# Designing a minibinder for a Paenibacillus SMI1/KNR4 family protein

Target sequence: MSIGSICGSLKDRLCENSTLKVQHAGGELYMTYFSWRQPANKDKINTLQENSGWRLPRDFIEFLLVSDGASLFCNKMDESRVELYSVNEINEYYEDYAKGDGYLRTYPPEWVMIGEYSGYGEYFFIDSKKVKDGENRCMINVSVGNIISMEIDFTTWLDRLIVAQGERFWLWNESKHIDI

Starting binder: MKEEAKRIFNSMSQKDRELFIFLSERKFKKLTKEIGIDNPTPETMLDVIDEFPITVYHILKSFQEYKRRKGQ

Co-folded model of the target and the binder:
Amino acid sequence: MSIGSICGSLKDRLCENSTLKVQHAGGELYMTYFSWRQPANKDKINTLQENSGWRLPRDFIEFLLVSDGASLFCNKMDESRVELYSVNEINEYYEDYAKGDGYLRTYPPEWVMIGEYSGYGEYFFIDSKKVKDGENRCMINVSVGNIISMEIDFTTWLDRLIVAQGERFWLWNESKHIDI
Amino acid sequence: MKEEAKRIFNSMSQKDRELFIFLSERKFKKLTKEIGIDNPTPETMLDVIDEFPITVYHILKSFQEYKRRKGQ
């Protein structure tokens, strides 16, 4: 299953105004919104990796080449949305928080912040050290020092998020908490 | 949700309020900037809760879980 086919299938399910009706675990229906961007510039992706020393997994790069960041499952009623960052936004995190001596650094410098679940105060990271070691199961969720190594690649994370209709499925199993 | 978030925050020690802000510094710096406040502090967090009650409530609940896990 490719990122292109996952994104294409999701887009085919959207109404013309980029909305999708989803069902909460309690059975309530609500409207969600989606926002897509133009494909990323490949040279900017390469520059980010060169400047940061980070290695992005191929599937996340493929996503950026489909959409340079995105807003998914936006729900105005509870202020929640999944934001996947653009290359520029990923670089802003590098410059502001991950670069240099780390005096503002909360997380390991090899963790690439690629998104957030806004409204829940959660962040999604890719562990670039794992990617450099040939391990693509590199997704991490962080919520106020609570760190979950998801043990899945970006493609699997995105597919499961869509199947779960935006639900935070990584919280359904807490055995993967780690400390740093 | 706003009143509960304020209740939880006000029940915390000053040390825990500072730790809470520190562990979510990037998010709170973004939120304070949106409402024209320079920096998140224990004194300014009530203004942040007033404007972003759902988000701060969820972060507070996550902090409570963090403290529970670290207490054991």

The 72-residue binder meets the target, an SMI1/KNR4 family protein from Paenibacillus, with two helices. Binder helix 2 lies against target Tyr85, Tyr93, Glu116 and Tyr123. Binder helix 4 runs from target Asp78, past Gly119 and Tyr120, to Val144 and Gly145. All structures here are modeled, and every binding effect is a prediction drawn from them.

The starting binder is the first running best, and each mutant is built on and compared with the running best of the moment.

## Thr55Asn

Bearing the Thr55Asn substitution, the binder is predicted to bind the target far less strongly. Binder Thr55, in helix 4, rests on target Gly119, and the mutant has no reliable docked position. A small, branched side chain may fit this glycine loop better than a polar amide.

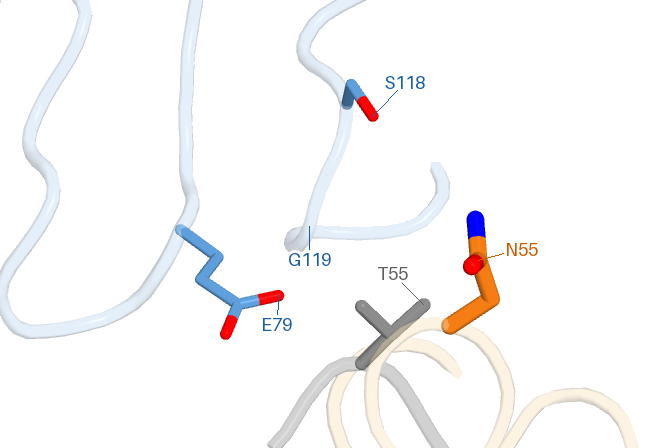
Thr55Asn near target Glu79, Ser118 and Gly119, with the old side chain gray, the new one orange and target residues blue. Throughout, dashed lines are the polar contacts of just the one model drawn; the text goes by what most predictions agree on, which may be fewer bonds.

## Leu23Met/Tyr66Ile

As long as Leu23Met/Tyr66Ile is included, the binder is expected to fall far short of the running best. Binder Leu23, in helix 2, leans on target Val144, while binder Tyr66, in helix 4, covers target Gly145. The mutant cannot be placed with confidence. Isoleucine may cover the exposed glycine backbone less well than a flat ring, but the edits are not tested separately.

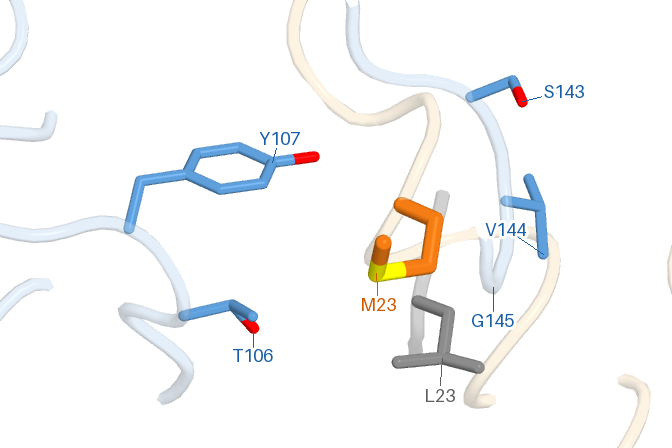
Leu23Met beside target Thr106, Tyr107 and Val144.

## Lys29Arg/Tyr66Ser

The Lys29Arg/Tyr66Ser form of the binder is predicted to grip the target much less tightly. No dependable pose emerges. Binder Lys29 only grazes target Tyr97 and arginine keeps its charge, so losing the ring over target Gly145 is the likelier, though unproven, cause.

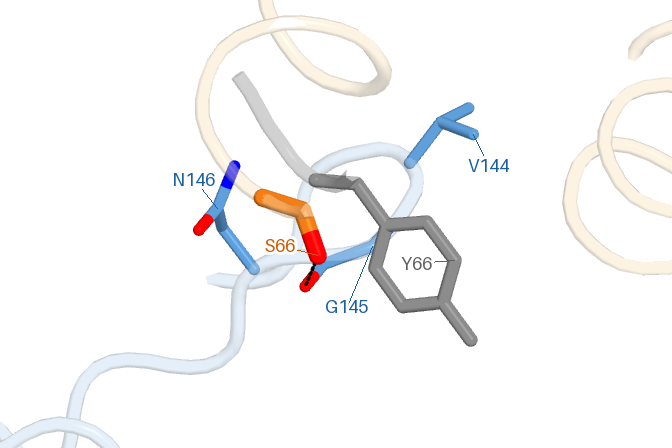
Tyr66Ser beside target Val144, Gly145 and Asn146.

## Leu23Glu/Ser62Tyr

Leu23Glu/Ser62Tyr renders the binder far less potent in predicted binding. Binder Ser62, in helix 4, hydrogen-bonds to target Ser143 and sits against Val144. The mutant's placement is uncertain. Tyrosine may crowd that spot, and glutamate at binder position 23 would put a charge against the nonpolar valine; either could be responsible.

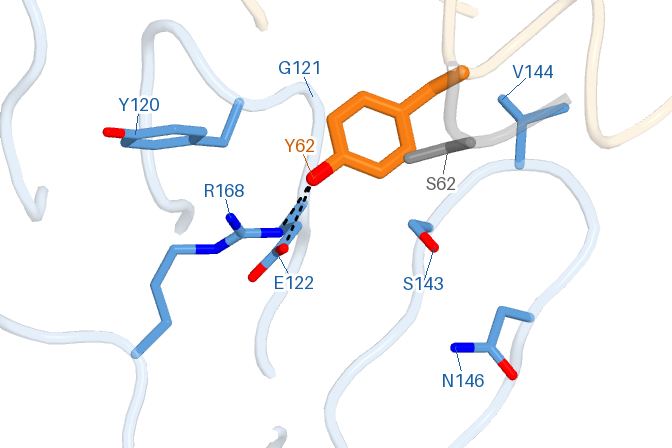
Ser62Tyr among target Tyr120, Ser143, Val144 and Asn146.

## His58Arg/Phe63Trp

Bearing His58Arg/Phe63Trp, the binder is predicted to bind the target more strongly. Binder His58, in helix 4, lies on target Tyr120 and hydrogen-bonds to the Gly119 backbone. The longer, positively charged arginine keeps these contacts and also reaches target Asp78, forming a salt bridge and a backbone hydrogen bond. Binder Trp63 touches target Val144, as the phenylalanine does. The contacts point to arginine, although the pair does not isolate it. Both edits enter the running best.

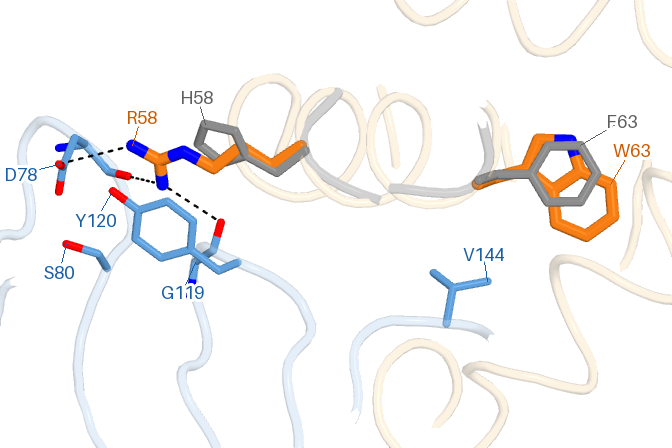
His58Arg/Phe63Trp with target Asp78, Gly119, Tyr120 and Val144.

## Leu23Met/Trp63Phe

With Leu23Met/Trp63Phe included, the binder is expected to outbind the running best. Both binder positions contact target Val144 before and after. Position 23 gives up a backbone hydrogen bond to target Tyr107, while binder Arg69 gains one to the Gly145 backbone. These shifts do not clearly explain the gain or assign it to either edit.

Met23 is carried forward and position 63 returns to phenylalanine. Methionine's acceptability here casts suspicion on Tyr66Ile in the earlier pairing, though the background differs.

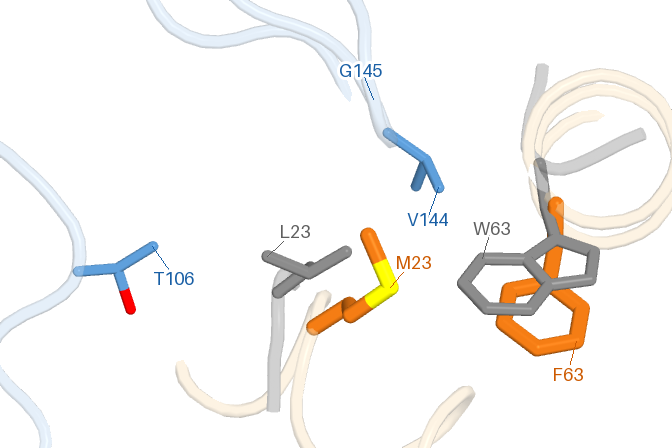
Leu23Met/Trp63Phe near target Thr106, Val144 and Gly145.

## Arg58Gln

The Arg58Gln form is predicted to grip the target far less tightly. Binder Gln58 still lies on target Tyr120, but the salt bridge to Asp78 and the hydrogen bonds to the Asp78 and Gly119 backbones disappear. This single edit suggests that arginine's charge and reach matter beyond simple packing.

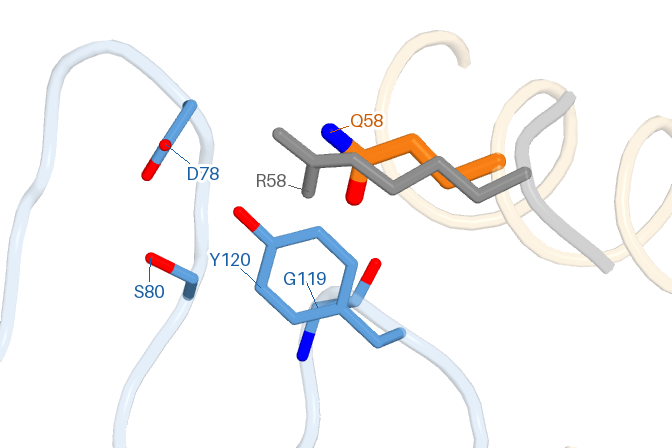
Arg58Gln beside target Asp78, Gly119 and Tyr120.

## Phe52Leu

Phe52Leu renders the binder less potent in modeled binding. Binder Phe52, in a loop, only brushes target Glu79, and leucine actually makes fuller contact with it. However, binder Lys27 loses its salt bridge to target Glu116. The effect may be indirect, with the ring helping to hold the binder's helices in place.

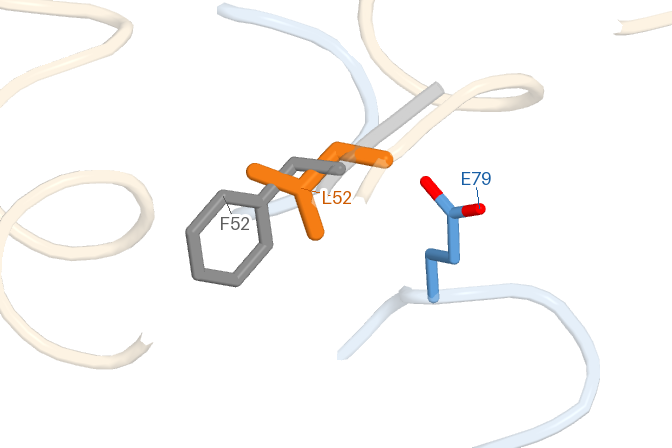
Phe52Leu next to target Glu79.

## Arg58Pro/Arg69Lys

Bearing Arg58Pro/Arg69Lys, the binder is predicted to bind much less strongly. The mutant has no trustworthy pose. Proline cannot reproduce binder Arg58's bonds to target Asp78 and Gly119, and it tends to disrupt helices. It is the likelier cause, but replacing binder Arg69, which bonds to the target Gly145 backbone, may contribute.

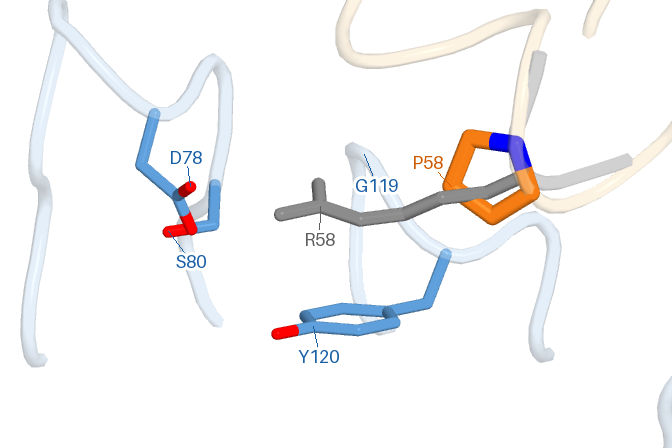
Arg58Pro, laid onto the earlier design's pose, near target Asp78, Gly119 and Tyr120.

## Thr55Lys/Ser62Asp

As long as Thr55Lys/Ser62Asp is included, the binder is expected to underperform the running best by a wide margin. In the running best, binder Thr55 hydrogen-bonds to target Glu79 and rests on Gly119, while binder Ser62 lightly touches target Val144. The mutant does not dock convincingly. Lysine may be too long for its niche despite the nearby acid, and aspartate may suit the valine poorly.

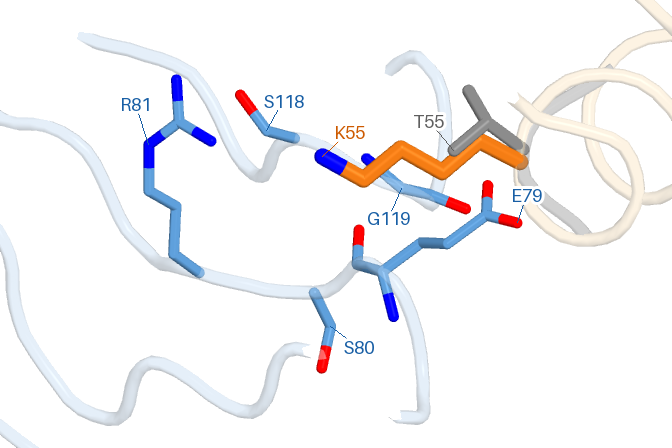
Thr55Lys, laid onto the earlier design's pose, near target Glu79, Arg81 and Gly119.

## Lys27Tyr/Lys30Phe

The Lys27Tyr/Lys30Phe form is predicted to grip the target far less tightly. Both binder lysines, in helix 2, form salt bridges with target Glu116; Lys27 also hydrogen-bonds to target Ser118, and Lys30 to target Tyr85. The rings trade these bonds for packing: binder Tyr27 spreads over target Gly121, Tyr123 and Val144, and binder Phe30 meets target Tyr85 and Glu116. The added surface apparently cannot compensate for leaving the glutamate without its partners.

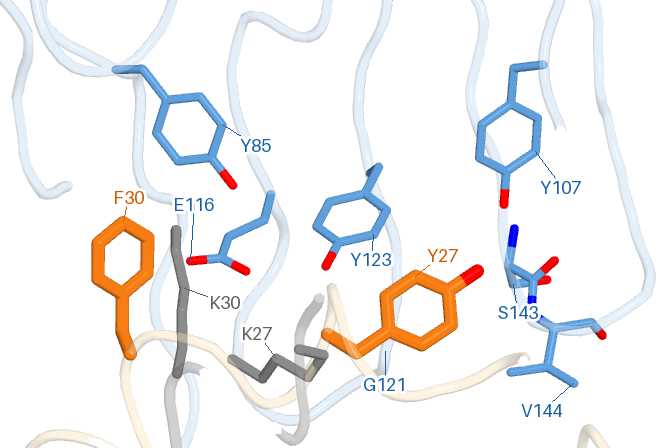
Lys27Tyr/Lys30Phe among target Tyr85, Glu116, Tyr123 and Val144.

## Arg26Tyr

Arg26Tyr renders the binder more potent in predicted binding. Binder Arg26, in helix 2, hydrogen-bonds to target Tyr85 and lies against Tyr93, Tyr97 and Met113. Tyrosine drops that bond and nestles among target Tyr93, Asp96, Leu104, Met113 and Tyr123. This largely aromatic and nonpolar pocket plausibly suits a ring better than a charge. Nearby, binder Phe22 gains contact with target Gly102 and Tyr103, and binder Met23 also reaches Tyr103. Tyr26 joins the running best.

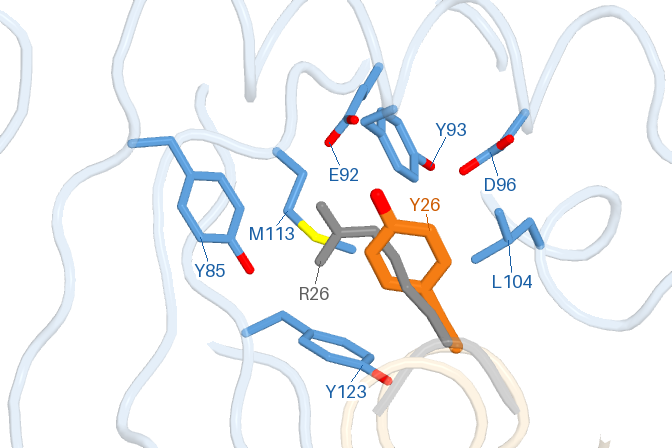
Arg26Tyr among target Tyr93, Asp96, Leu104, Met113 and Tyr123.

## Phe52Glu

Bearing Phe52Glu, the binder is predicted to bind less strongly. The slight touch on target Glu79 gives way to no lasting contact, the binder shifts, and its Phe22 and Met23 leave target Tyr103. Charge repulsion is possible, but neutral leucine also weakens predicted binding here, so a structural role for the ring fits both mutants better.

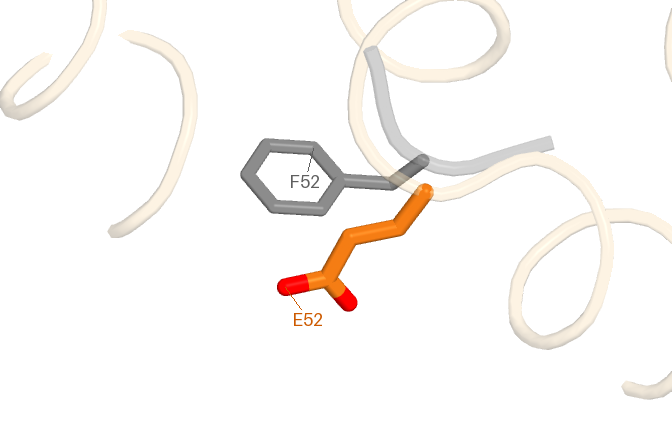
Phe52Glu, with the old binder laid onto the new pose and no target residue close enough to draw.

## Ser24Glu/Glu25Lys

With Ser24Glu/Glu25Lys included, the binder is expected to underperform the running best. In binder helix 2, Ser24 skims target Tyr123 and Val144, while Glu25 lies on target Tyr103 and bonds to its backbone. The new Glu24 hydrogen-bonds to target Tyr123, and Lys25 to target Thr106 and the Leu104 backbone. Yet binder positions 22, 23 and 25 all lose target Tyr103, which may outweigh the new bonds.

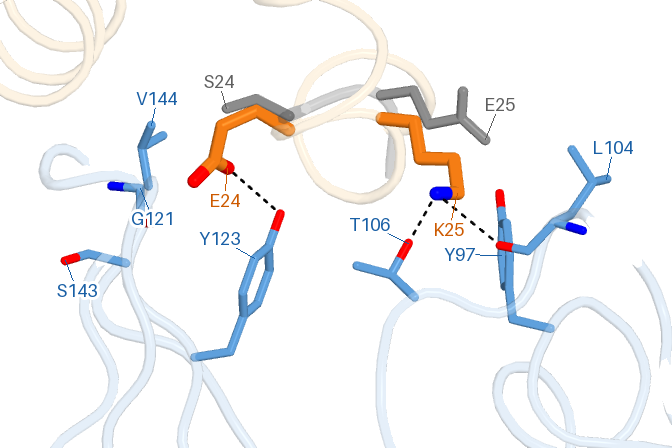
Ser24Glu/Glu25Lys near target Tyr97, Leu104, Thr106 and Tyr123.

## Phe22Leu

The Phe22Leu form is predicted to grip the target much less tightly. Binder Phe22 lies on target Gly102 and Tyr103, whereas leucine keeps no steady hold on the target. Binder Lys30 also loses its bonds to target Tyr85 and Glu116. Being nonpolar seems insufficient at position 22, where the ring's reach and flat face probably count.

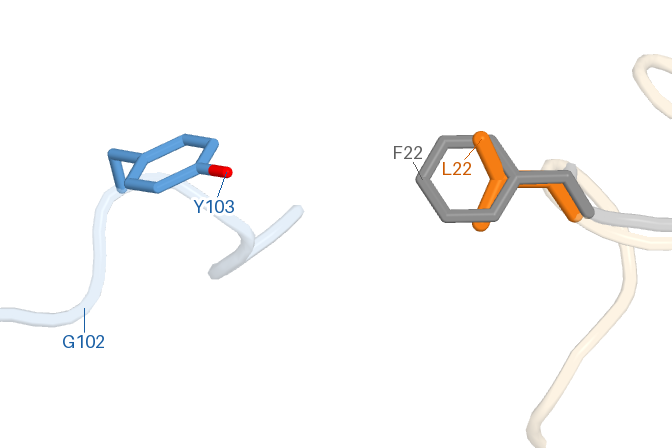
Phe22Leu beside target Gly102 and Tyr103.

## Phe22Asn/Arg58Asn

Phe22Asn/Arg58Asn renders the binder far less potent in modeled binding. Binder Asn22 loses touch with target Gly102 and Tyr103. Binder Asn58 retains target Tyr120 and the Gly119 backbone bond but no longer engages Asp78. Both losses echo the single edits at these positions, so both may contribute.

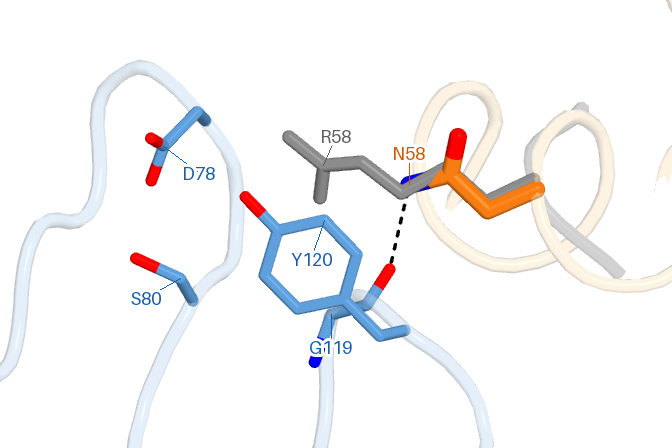
Arg58Asn beside target Asp78, Gly119 and Tyr120.

## Met23Tyr

Bearing Met23Tyr, the binder is predicted to bind less strongly. Binder Met23 spans target Tyr103 and Val144, but tyrosine contacts only the valine. Binder Phe22 and Glu25 lose their packing and backbone bond, respectively, at target Tyr103. A rigid ring may fit this space less readily than a flexible chain.

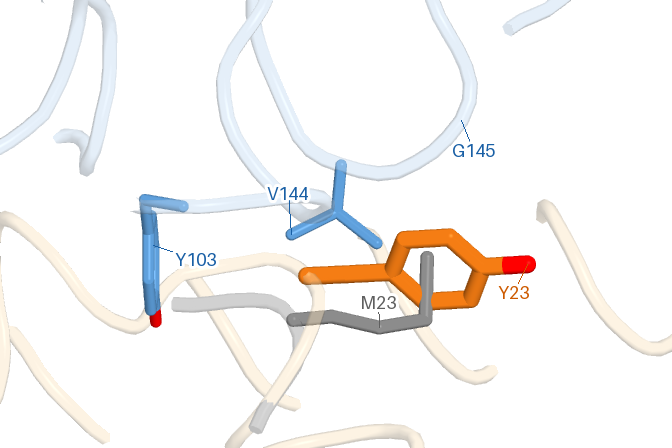
Met23Tyr near target Tyr103, Val144 and Gly145.

## The final design

The overall best carries Leu23Met/Arg26Tyr/His58Arg. It is predicted to bind far more strongly than the starting binder, and its interface is modeled with confidence.

Final sequence: MKEEAKRIFNSMSQKDRELFIFMSEYKFKKLTKEIGIDNPTPETMLDVIDEFPITVYRILKSFQEYKRRKGQ

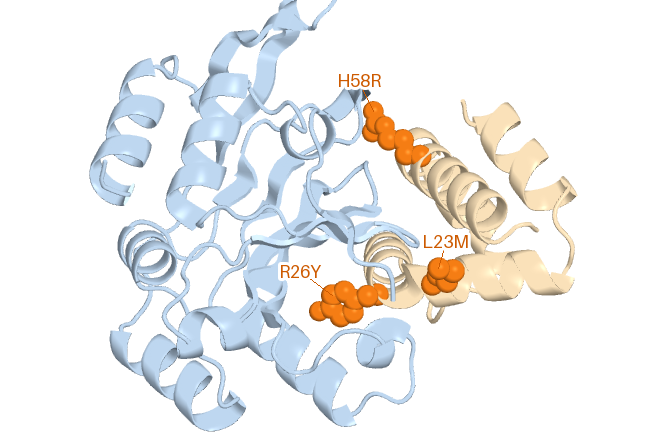
The final complex, with the target pale blue, the binder pale orange and side chains that differ from the start as orange spheres.

## What this target wants

On binder helix 2, the predictions favor aromatic rings at position 22, against target Gly102 and Tyr103, and at position 26, in the pocket around target Tyr93, Leu104 and Met113. Position 23 suits a flexible nonpolar chain between target Tyr103 and Val144. Lysines at 27 and 30, tested only together, are favored opposite target Glu116.

On binder helix 4, they favor arginine at 58 to bridge target Asp78 and Gly119, and a compact threonine at 55. Evidence from paired edits also supports a small serine at 62 and tyrosine at 66, over target Gly145. Binder loop residue Phe52 is worth keeping despite its minimal contact.

The predictions argue against shorter, neutral side chains at binder position 58, rings in place of the lysine pair, and edits that pull helix 2 off target Tyr103, even when they add contacts elsewhere.